Student: The target is the addiction module toxin RelE from Coriobacteriales.

Target sequence: MHSCAVVYSPLALQDLDDIWDYIAVEQDNPAAAERIAEGILARIDLLSSFPESGTPLSSIYPLRSDYRFVVCGNYLAFYRFHQKVYIDRVLHRKRDYLQILLAK

Starting nanobody sequence: EVQLVESGGGLVQAGGSLRLFCAASGFTLSNGRIAWLRQAPGKRREWVALIGHGDSTKYADSVKDRFTISRDNAKNTVSLQMNSLKPEDTAIYFCARVWSERVLLWGQGTQVTVSS

Predicted structure:
């Protein structure tokens, strides 16, 4: 089985660190941080085999975009697929992620 | 772009010491988990040392008490101090940015050769 590469942007790496710090440090819950991290990574890993399985952002909002997302519990992983899977952000589902993604 | 760059490898006599450095560019290490792995000729890549949240550390049994991993967030680097080196420590050493149990980013590797 052939799979696509998954590449994390600098902001996505920072998002992952922020998620870990919030749960493990601010909430003092390293066990939950590990469990949530595994869930996020397991869902993102599926994109290597099924890169178009995420929901197109344009299918939900009236905007032109090549972003897709997958649901990872309380987090959304936003990505684009162009030969590789580019993970652009990992954001909590209750945040104003449209403003974050489109503000540039 | 994000990358990890190893340095400090070289040739050293058995019983000697060497210090490896892993510099991050394009992102900050902060409290992220960083590991050192190594691959000897003809062998599988093996785990050596890990530094994680709160600068907690773990070591493979074969290097415990001889190697020390540490982090310098001001310089955005992780280092591996290797003391009492043995010929079996000869390998290419890689640093890796990990999250949970997964490697998200590999360095290019630096060669360490320990002569008897």
């Amino acid at each position: 089985m052939h799979s696509c590469a998954v590449v994390y942007s600098p902001l996505a790496l920072q998002d992952l660190d922020d998620i870990w710090d919030y749960i493990a440090v601010e909430q003092d819950n390293p066990a939950a941080a590990e469990r949530i991290a595994e869930g996020i990574l397991a869902r993102i890993d599926l994109l290597s085999s099924f890169p178009e399985s995420g929901t197109p952002l344009s299918s939900i909002y009236p905007l032109r975009s090549d972003y897709r997302f997958v649901v990872c519990g309380n987090y959304l992983a936003f990505y684009r697929f162009h030969q590789k899977v580019y993970i652009d952000r990992v954001l909590h589902r209750k945040r104003d992620y449209l403003q974050i993604l489109l503000a540039k | 772009e994000v990358q990890l760059v190893e340095s400090g490898g070289g040739l050293v006599q058995a019983g000697g010491s060497l210090r490896l450095f892993c510099a991050a560019s394009g992102f900050t290490l902060s409290n992220g988990r960083i590991a050192w792995l190594r691959q000897a000729p003809g062998k599988r890549r093996e785990w050596v040392a890990l530094i994680g949240h709160g600068d907690s550390t773990k070591y493979a049994d074969s290097v415990k008490d001889r190697f020390t991993i540490s982090r310098d967030n001001a310089k955005n680097t992780v280092s591996l101090q290797m003391n009492s080196l043995k010929p079996e420590d000869t390998a290419i050493y890689f640093c890796a940015r990990v999250w949970s149990e997964r490697v998200l980013l590999w360095g290019q590797g630096t060669q360490v050769t320990v002569s008897s």

Tutor: All structures and binding outcomes here come from a prediction model, not from measurement.

Student: The first mutant changes the binder's arginine 33 to glutamine, in CDR1. What happens?

Tutor: The change is predicted to be harmless. Arg33 forms a salt bridge with the target's Glu34, while the shorter, neutral glutamine finds no lasting partner, so that bridge seems dispensable. With no gain, the starting design remains the template, the best design so far and the base for each mutant.

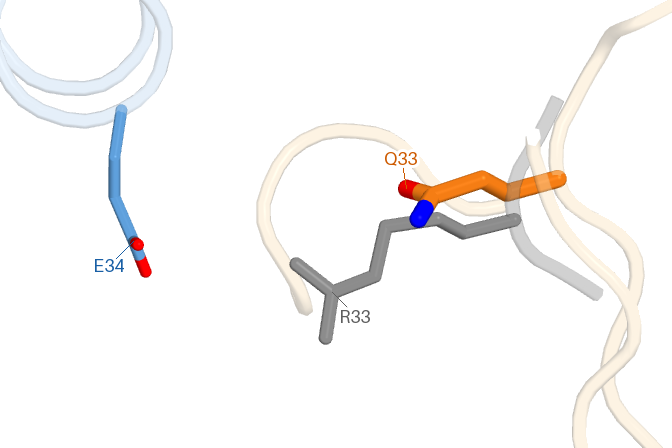
Arginine 33 to glutamine near the target's Glu34, with the old side chain gray, the new one orange and target residues blue. Each close-up shows one of several predicted models, with close polar atoms joined by dashes; the text counts only contacts that most of the models share.

Student: What about arginine 97 to tyrosine with serine 100 to lysine, both in CDR3?

Tutor: Predicted binding is about the same. Tyr97 trades a salt bridge to the target's Asp17 for a hydrogen bond, and rests against Asp17 and Leu13. Lys100 pairs its charge with the target's Glu34, which serine only grazes. Elsewhere, the binder's Thr28 and Leu104 gain contacts, but its Trp99 loses the target's Leu16. Gains and losses may cancel, and neither change is kept.

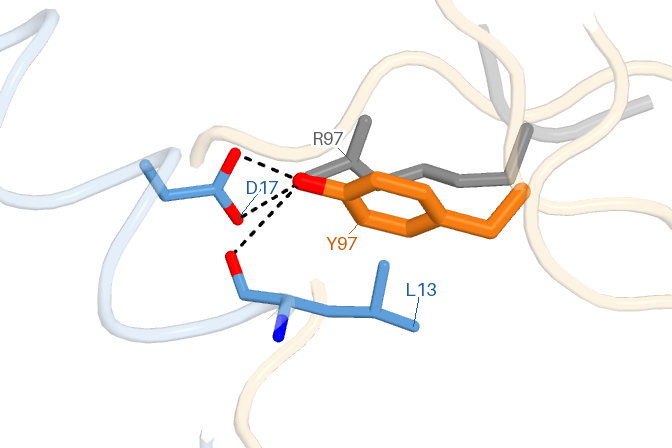
Arginine 97 to tyrosine, with the target's Leu13 and Asp17.

Student: And asparagine 31 to tryptophan in CDR1, with leucine 104 to isoleucine in CDR3?

Tutor: This mutant is expected to be a weaker binder. In the template, Asn31 brushes the target's Asp21, and Leu104 lies against the target's Tyr8 and Leu13. The mutant cannot be placed reliably, so I can't tell whether the added bulk or the altered branching is responsible.

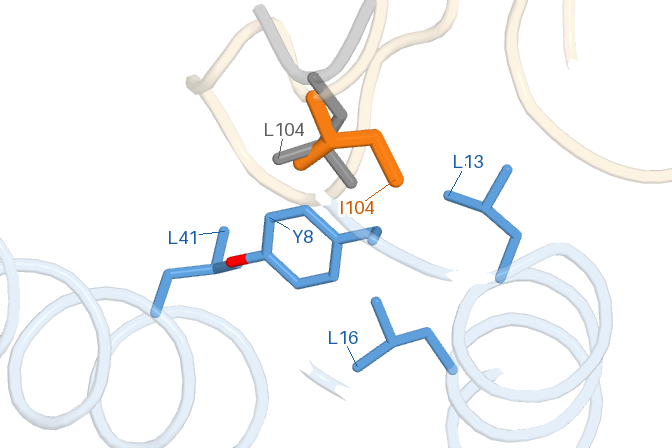
Leucine 104 to isoleucine, with the target's Tyr8, Leu13, Leu16 and Leu41.

Student: How does glycine 32 to asparagine fare, in CDR1?

Tutor: It is computed to be unfavorable. Gly32 lightly touches the target's Asp17, and with asparagine no dependable binding arrangement emerges. Glycine takes little room and allows unusual backbone angles, and either property might matter here.

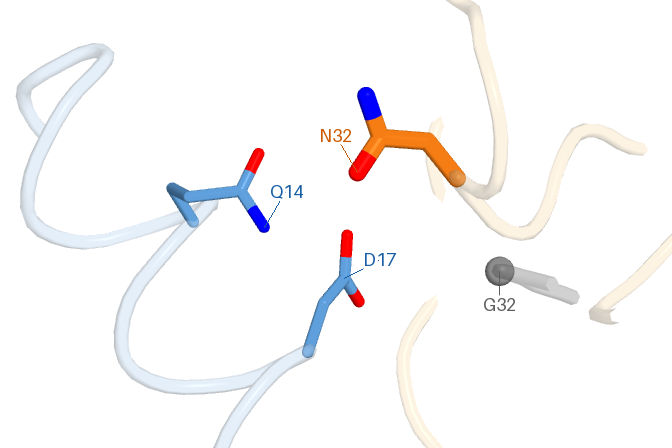
Glycine 32 to asparagine, near the target's Gln14 and Asp17.

Student: Suppose we change serine 100 to asparagine and leucine 104 to tyrosine.

Tutor: Predicted binding is weaker. Ser100 skims the target around Glu34 and Ala37, while the binder's Leu104 meets the target's hydrophobic Tyr8 and Leu13. Both replacements are larger, so crowding is conceivable, but the mutant's placement is too uncertain to show it.

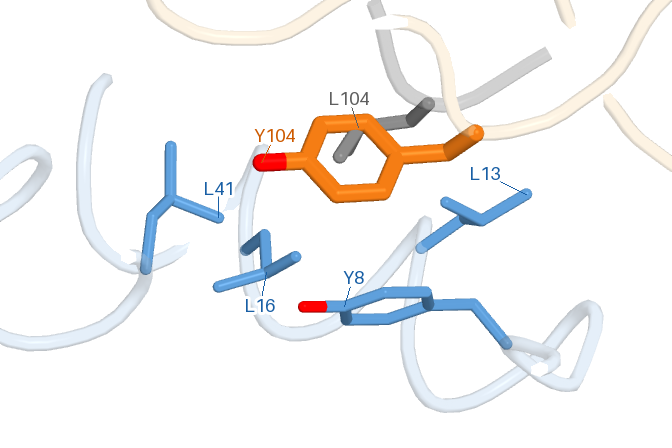
Leucine 104 to tyrosine, with the target's Tyr8, Leu13, Leu16 and Leu41.

Student: What does arginine 102 to tyrosine do, in CDR3?

Tutor: It is predicted to be harmless, and the template stays. Arg102 lies along the target's Leu41 and forms a salt bridge with its Asp45. Tyrosine lacks the charge but covers both residues and neighboring Ala42, so broader packing may compensate. Meanwhile, the binder's Leu104 picks up the target's Leu41, and Trp99 lets go of the target's Leu16.

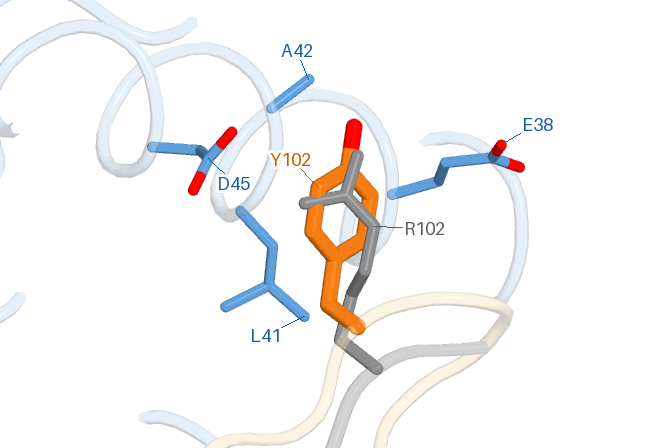
Arginine 102 to tyrosine, with the target's Glu38, Leu41, Ala42 and Asp45.

Student: In the same loop, what about tryptophan 99 to phenylalanine with glutamate 101 to glycine?

Tutor: This mutant is expected to bind about as well as the template, and it isn't adopted. Trp99 occupies a hydrophobic patch formed by the target's Leu16, Ala37, Ile40 and Leu41. The smaller ring loses Ile40 there but gains Trp20, and the binder's His53, in CDR2, adds a hydrogen bond to the target's Asp21. Position 101 has no consistent partner either way.

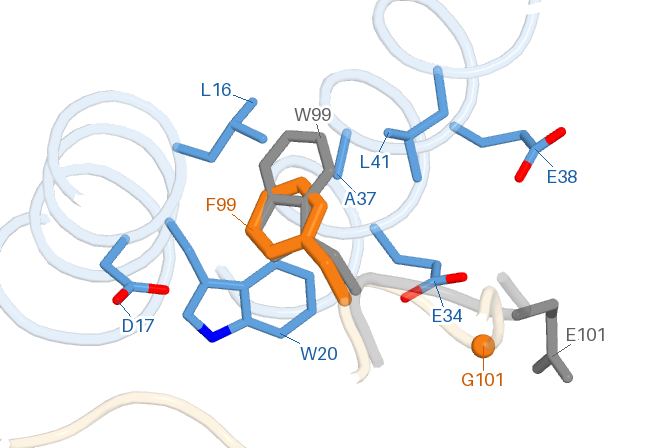
Tryptophan 99 to phenylalanine and glutamate 101 to glycine, with target residues including Leu16, Trp20, Ala37 and Leu41.

Student: And leucine 29 to isoleucine in CDR1, with serine 100 to glycine?

Tutor: Predicted binding is essentially unchanged, so neither is kept. Position 29 makes no lasting contact before or after, and glycine gives up only serine's faint touch on the target helix. There is apparently little to lose.

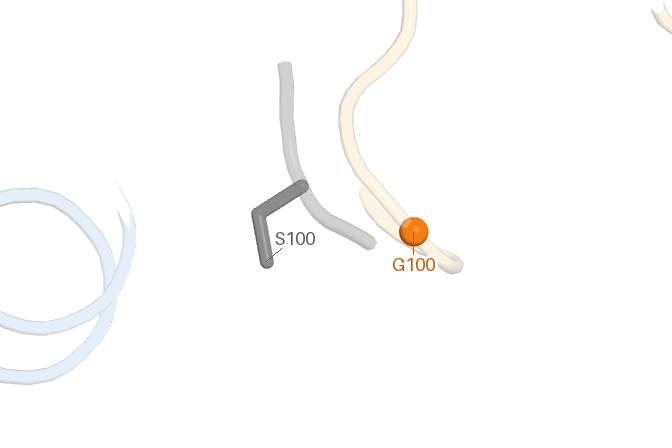
Serine 100 to glycine, with the old binder overlaid on the new pose and no target residue near enough to draw.

Student: What happens with tryptophan 99 to lysine?

Tutor: That is predicted to be harmful. The ring that covers the target's hydrophobic patch is gone, and no convincing complex is found. Lysine's charged tip probably suits those leucine, alanine and isoleucine side chains poorly, since burying an unpaired charge is costly.

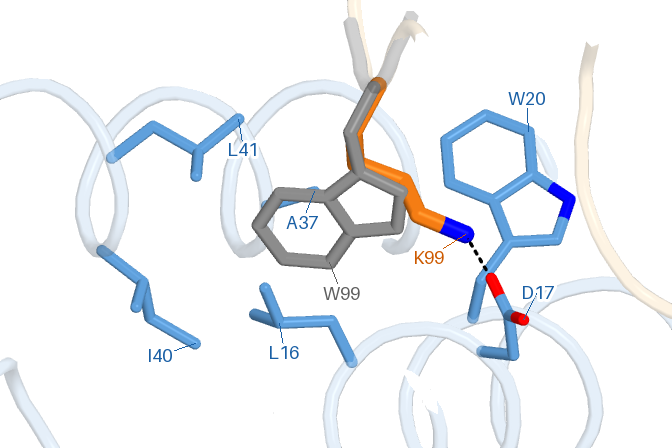
Tryptophan 99 to lysine, with target residues including Leu16, Ala37, Ile40 and Leu41.

Student: How about threonine 28 to asparagine in CDR1, with arginine 102 to methionine?

Tutor: The mutant is predicted to bind more weakly. Thr28 only grazes the target's Asp17, whereas the binder's Arg102 has a salt bridge to the target's Asp45 that methionine cannot make. Tyrosine does without that bridge, though, and with paired changes and no trustworthy structure, the cause stays open.

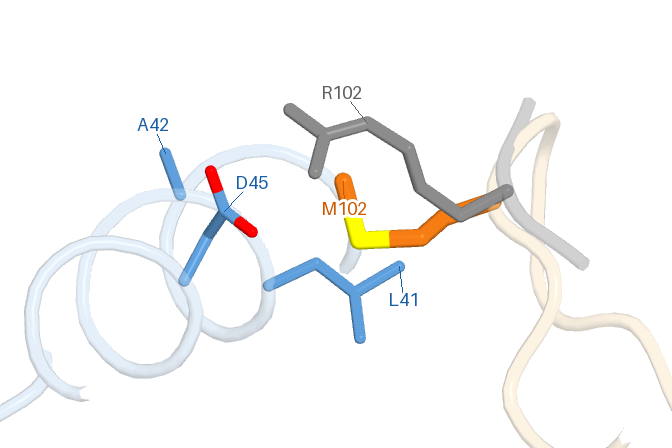
Arginine 102 to methionine, with the target's Leu41, Ala42 and Asp45.

Student: And glycine 32 to leucine?

Tutor: It is computed to be unfavorable. Glycine's light touch on the target's Asp17 gives way to a complex that cannot be modelled with confidence. Polar asparagine and nonpolar leucine both fare poorly, which suggests this position needs glycine's small size or flexibility.

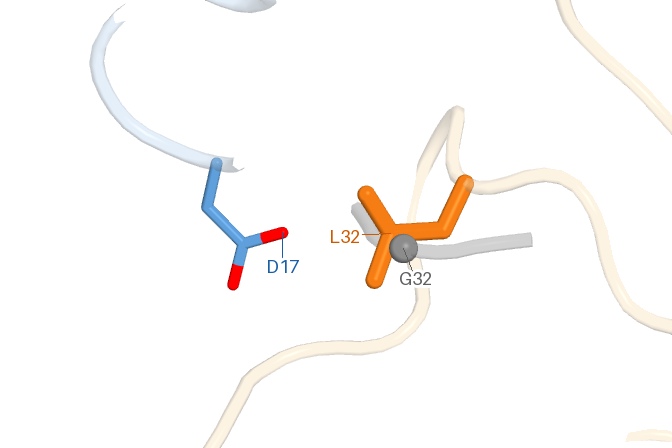
Glycine 32 to leucine, near the target's Asp17.

Student: What if we combine tryptophan 99 to phenylalanine with serine 100 to glycine?

Tutor: This mutant is predicted to bind more tightly and becomes the template. Phe99 keeps the target's Leu16, Ala37, Ile40 and Leu41 and adds its Trp20, which Gly100 also brushes. The binder's His53 now touches and hydrogen-bonds to the target's Asp21, and Leu104 reaches the target's Leu41. Each change is neutral in its earlier pairing, so they may cooperate, perhaps with glycine letting the smaller ring settle in.

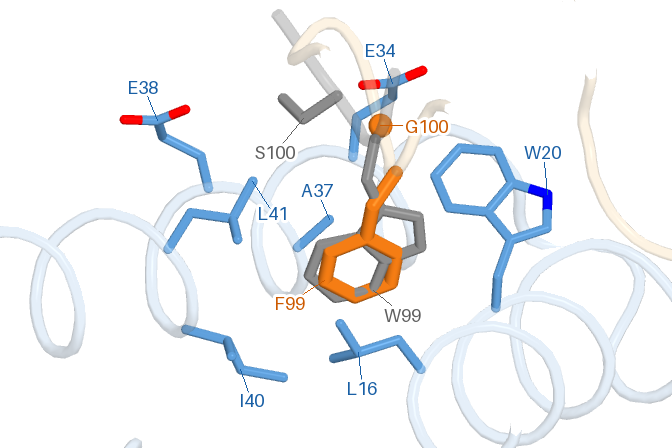
Tryptophan 99 to phenylalanine and serine 100 to glycine, with target residues including Leu16, Trp20, Ala37, Ile40 and Leu41.

Student: From there, what about arginine 97 to tyrosine with leucine 104 to tryptophan?

Tutor: Predicted binding is much weaker. In this template, Arg97 forms a salt bridge with the target's Asp17 and a hydrogen bond to the backbone of its Leu13, while Leu104 nestles among the target's Tyr8, Leu13 and Leu41. The mutant has no reliable placement. Since an earlier mutant tolerates Tyr97, tryptophan's bulk is the likelier culprit, though nothing isolates it.

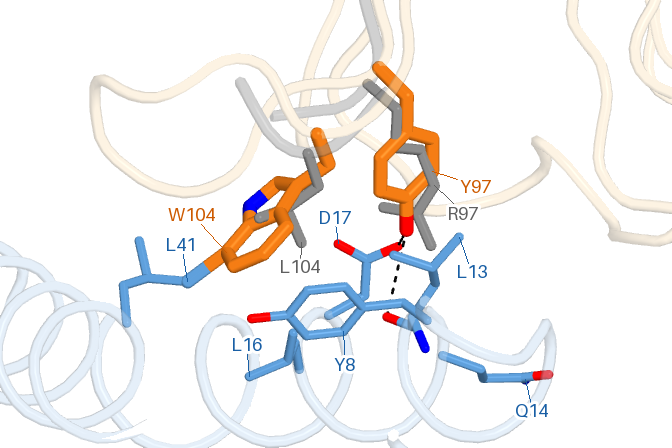
Arginine 97 to tyrosine and leucine 104 to tryptophan, with target residues including Tyr8, Leu13, Asp17 and Leu41.

Student: And arginine 102 to valine with leucine 104 to tyrosine?

Tutor: That is expected to be a weaker binder. Valine still touches the target's Leu41 but loses the salt bridges that arginine makes here with its Glu38 and Asp45. Tyr104 keeps leucine's partners and adds the target's Leu16, and the binder's Phe27 and Phe99 also gain contacts. The extra packing apparently cannot offset the cost of one or both changes.

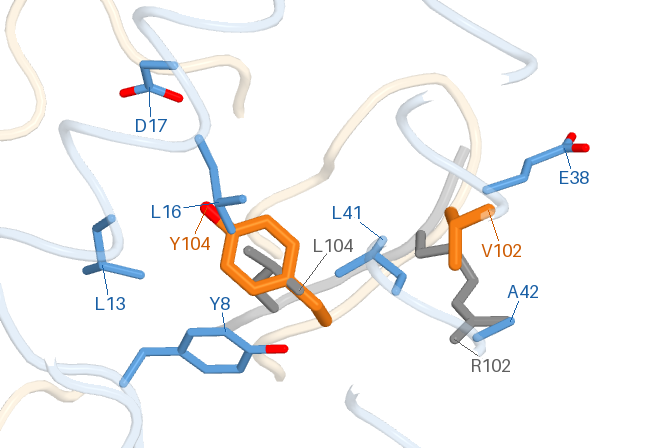
Arginine 102 to valine and leucine 104 to tyrosine, with target residues including Tyr8, Leu13, Leu16, Glu38 and Leu41.

Student: What comes of glutamate 101 to arginine with valine 103 to alanine, both in CDR3?

Tutor: The pair is predicted to be helpful, and both enter the template. Glu101 sits near the target's Glu34, negative against negative, while Arg101 forms a salt bridge with it. Position 103 has no persistent target contact as either residue. Turning repulsion into attraction is a plausible reason, but a contribution from alanine can't be excluded.

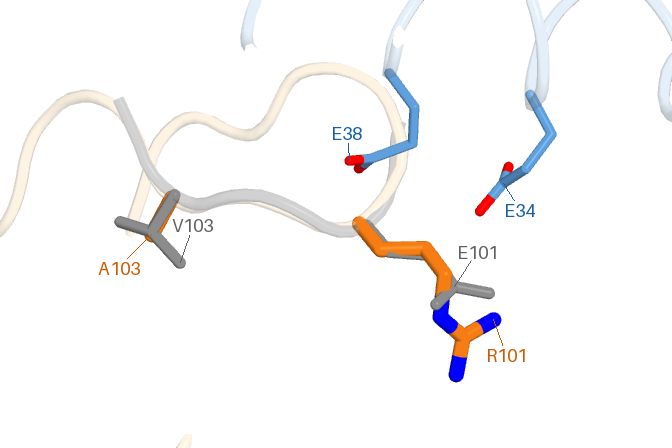
Glutamate 101 to arginine and valine 103 to alanine, with the target's Glu34 and Glu38.

Student: How does phenylalanine 99 to leucine compare?

Tutor: The mutant is predicted to bind more weakly. Leucine retains the target's Leu16, Trp20, Ala37 and Leu41 but misses its Ile40. Being hydrophobic seems insufficient, and the larger, flat ring probably fills the patch better.

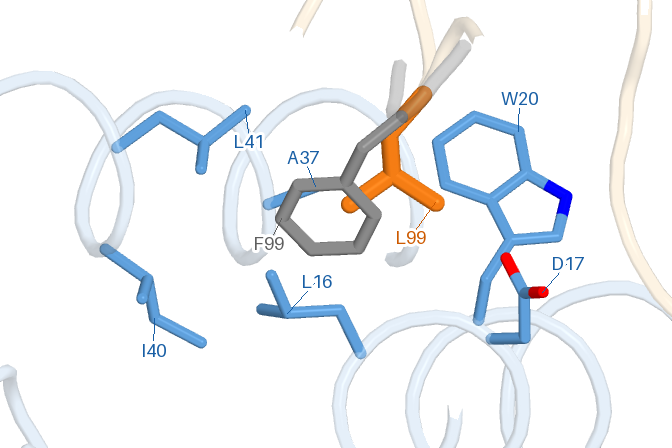
Phenylalanine 99 to leucine, with target residues including Leu16, Trp20, Ile40 and Leu41.

Student: And phenylalanine 99 to tyrosine with glycine 100 to phenylalanine?

Tutor: Together they are computed to be strongly unfavorable. Tyr99 loses the target's Trp20 and Ile40. Phe100 spreads over the target's Trp20, Glu34 and Ala37, while the binder's Arg33 loses its own contact with Trp20. The hydroxyl may be unwelcome in a nonpolar patch, or the new ring at 100 may displace its neighbors.

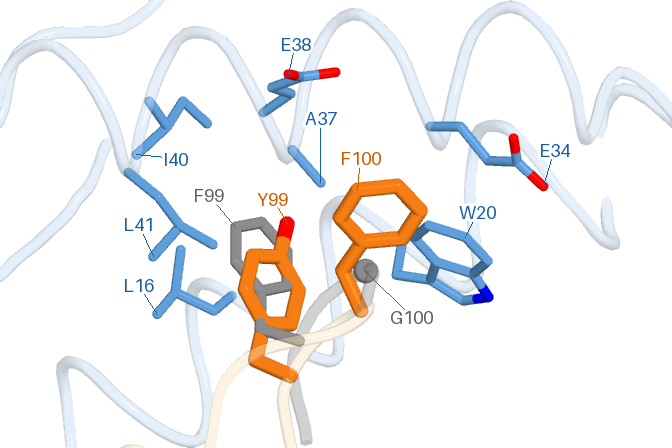
Phenylalanine 99 to tyrosine and glycine 100 to phenylalanine, with target residues including Trp20, Glu34, Ala37 and Ile40.

Student: What about arginine 102 to leucine?

Tutor: This is expected to be a far weaker binder. Leucine keeps contact with the target's Leu41 but loses the salt bridge to its Asp45. Tyrosine, harmless in the starting design, still touches Asp45, so reaching that far along the helix may matter, whether through charge or packing.

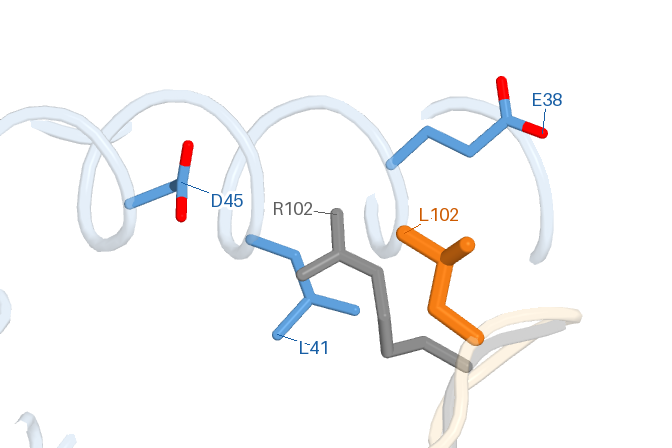
Arginine 102 to leucine, with the target's Glu38, Leu41 and Asp45.

Student: And leucine 104 to isoleucine by itself?

Tutor: Predicted binding is stronger, and the change is kept. Leucine touches the target's Tyr8 and Leu13 here, whereas isoleucine touches its Leu13 and Leu41. The binder's Phe27 also comes to rest on Leu13. Branching closer to the backbone may fit this hydrophobic surface better. That casts suspicion on Trp31 in the earlier mutant with this change, although the template differs too.

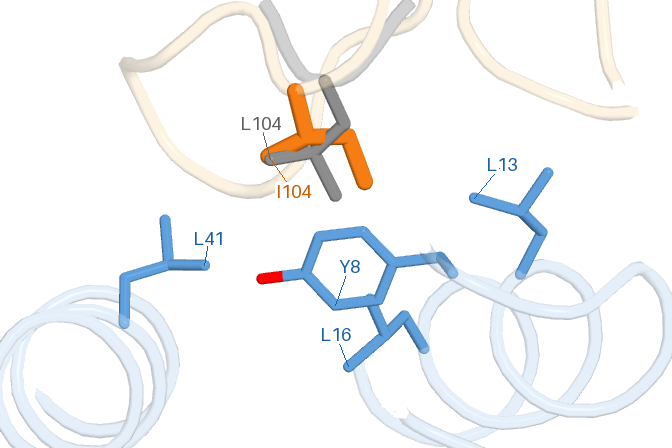
Leucine 104 to isoleucine, with the target's Tyr8, Leu13, Leu16 and Leu41.

Student: Which design comes out best overall?

Tutor: That last mutant, which carries tryptophan 99 to phenylalanine, serine 100 to glycine, glutamate 101 to arginine, valine 103 to alanine and leucine 104 to isoleucine. It is predicted to bind far more tightly than the start, and its interface is modelled with confidence.

Final sequence: EVQLVESGGGLVQAGGSLRLFCAASGFTLSNGRIAWLRQAPGKRREWVALIGHGDSTKYADSVKDRFTISRDNAKNTVSLQMNSLKPEDTAIYFCARVFGRRAILWGQGTQVTVSS

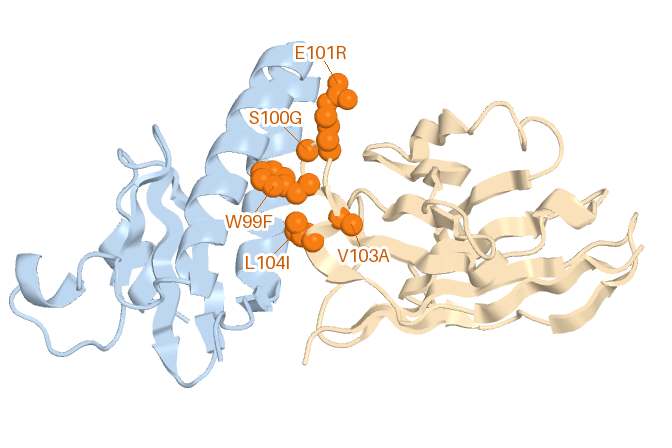
The whole final complex, with the target pale blue, the binder pale orange and side chains that differ from the start as orange spheres.

Student: So what does this target want from a binder?

Tutor: The predictions favor a closely fitted hydrophobic center in CDR3. That means phenylalanine at 99 against the target's Leu16, Trp20, Ala37, Ile40 and Leu41, glycine beside it at 100, and isoleucine at 104 against the target's Leu13 and Leu41. The binder's Val2 and Phe27 extend this surface over the target's Pro10 and Leu13.

Around that center, they favor partners for acidic residues. The binder's Arg97, Arg101 and Arg102 pair with the target's Asp17, Glu34 and Asp45, respectively, and its His53 hydrogen-bonds to the target's Asp21. Tyrosine can be tolerated at 97 or 102, without a predicted gain.

They disfavor asparagine or leucine in place of the binder's Gly32, lysine or leucine at 99, and leucine at 102. Large aromatics at 100 or 104, tyrosine at 99, and valine or methionine at 102 also look risky, though each appears only alongside another change.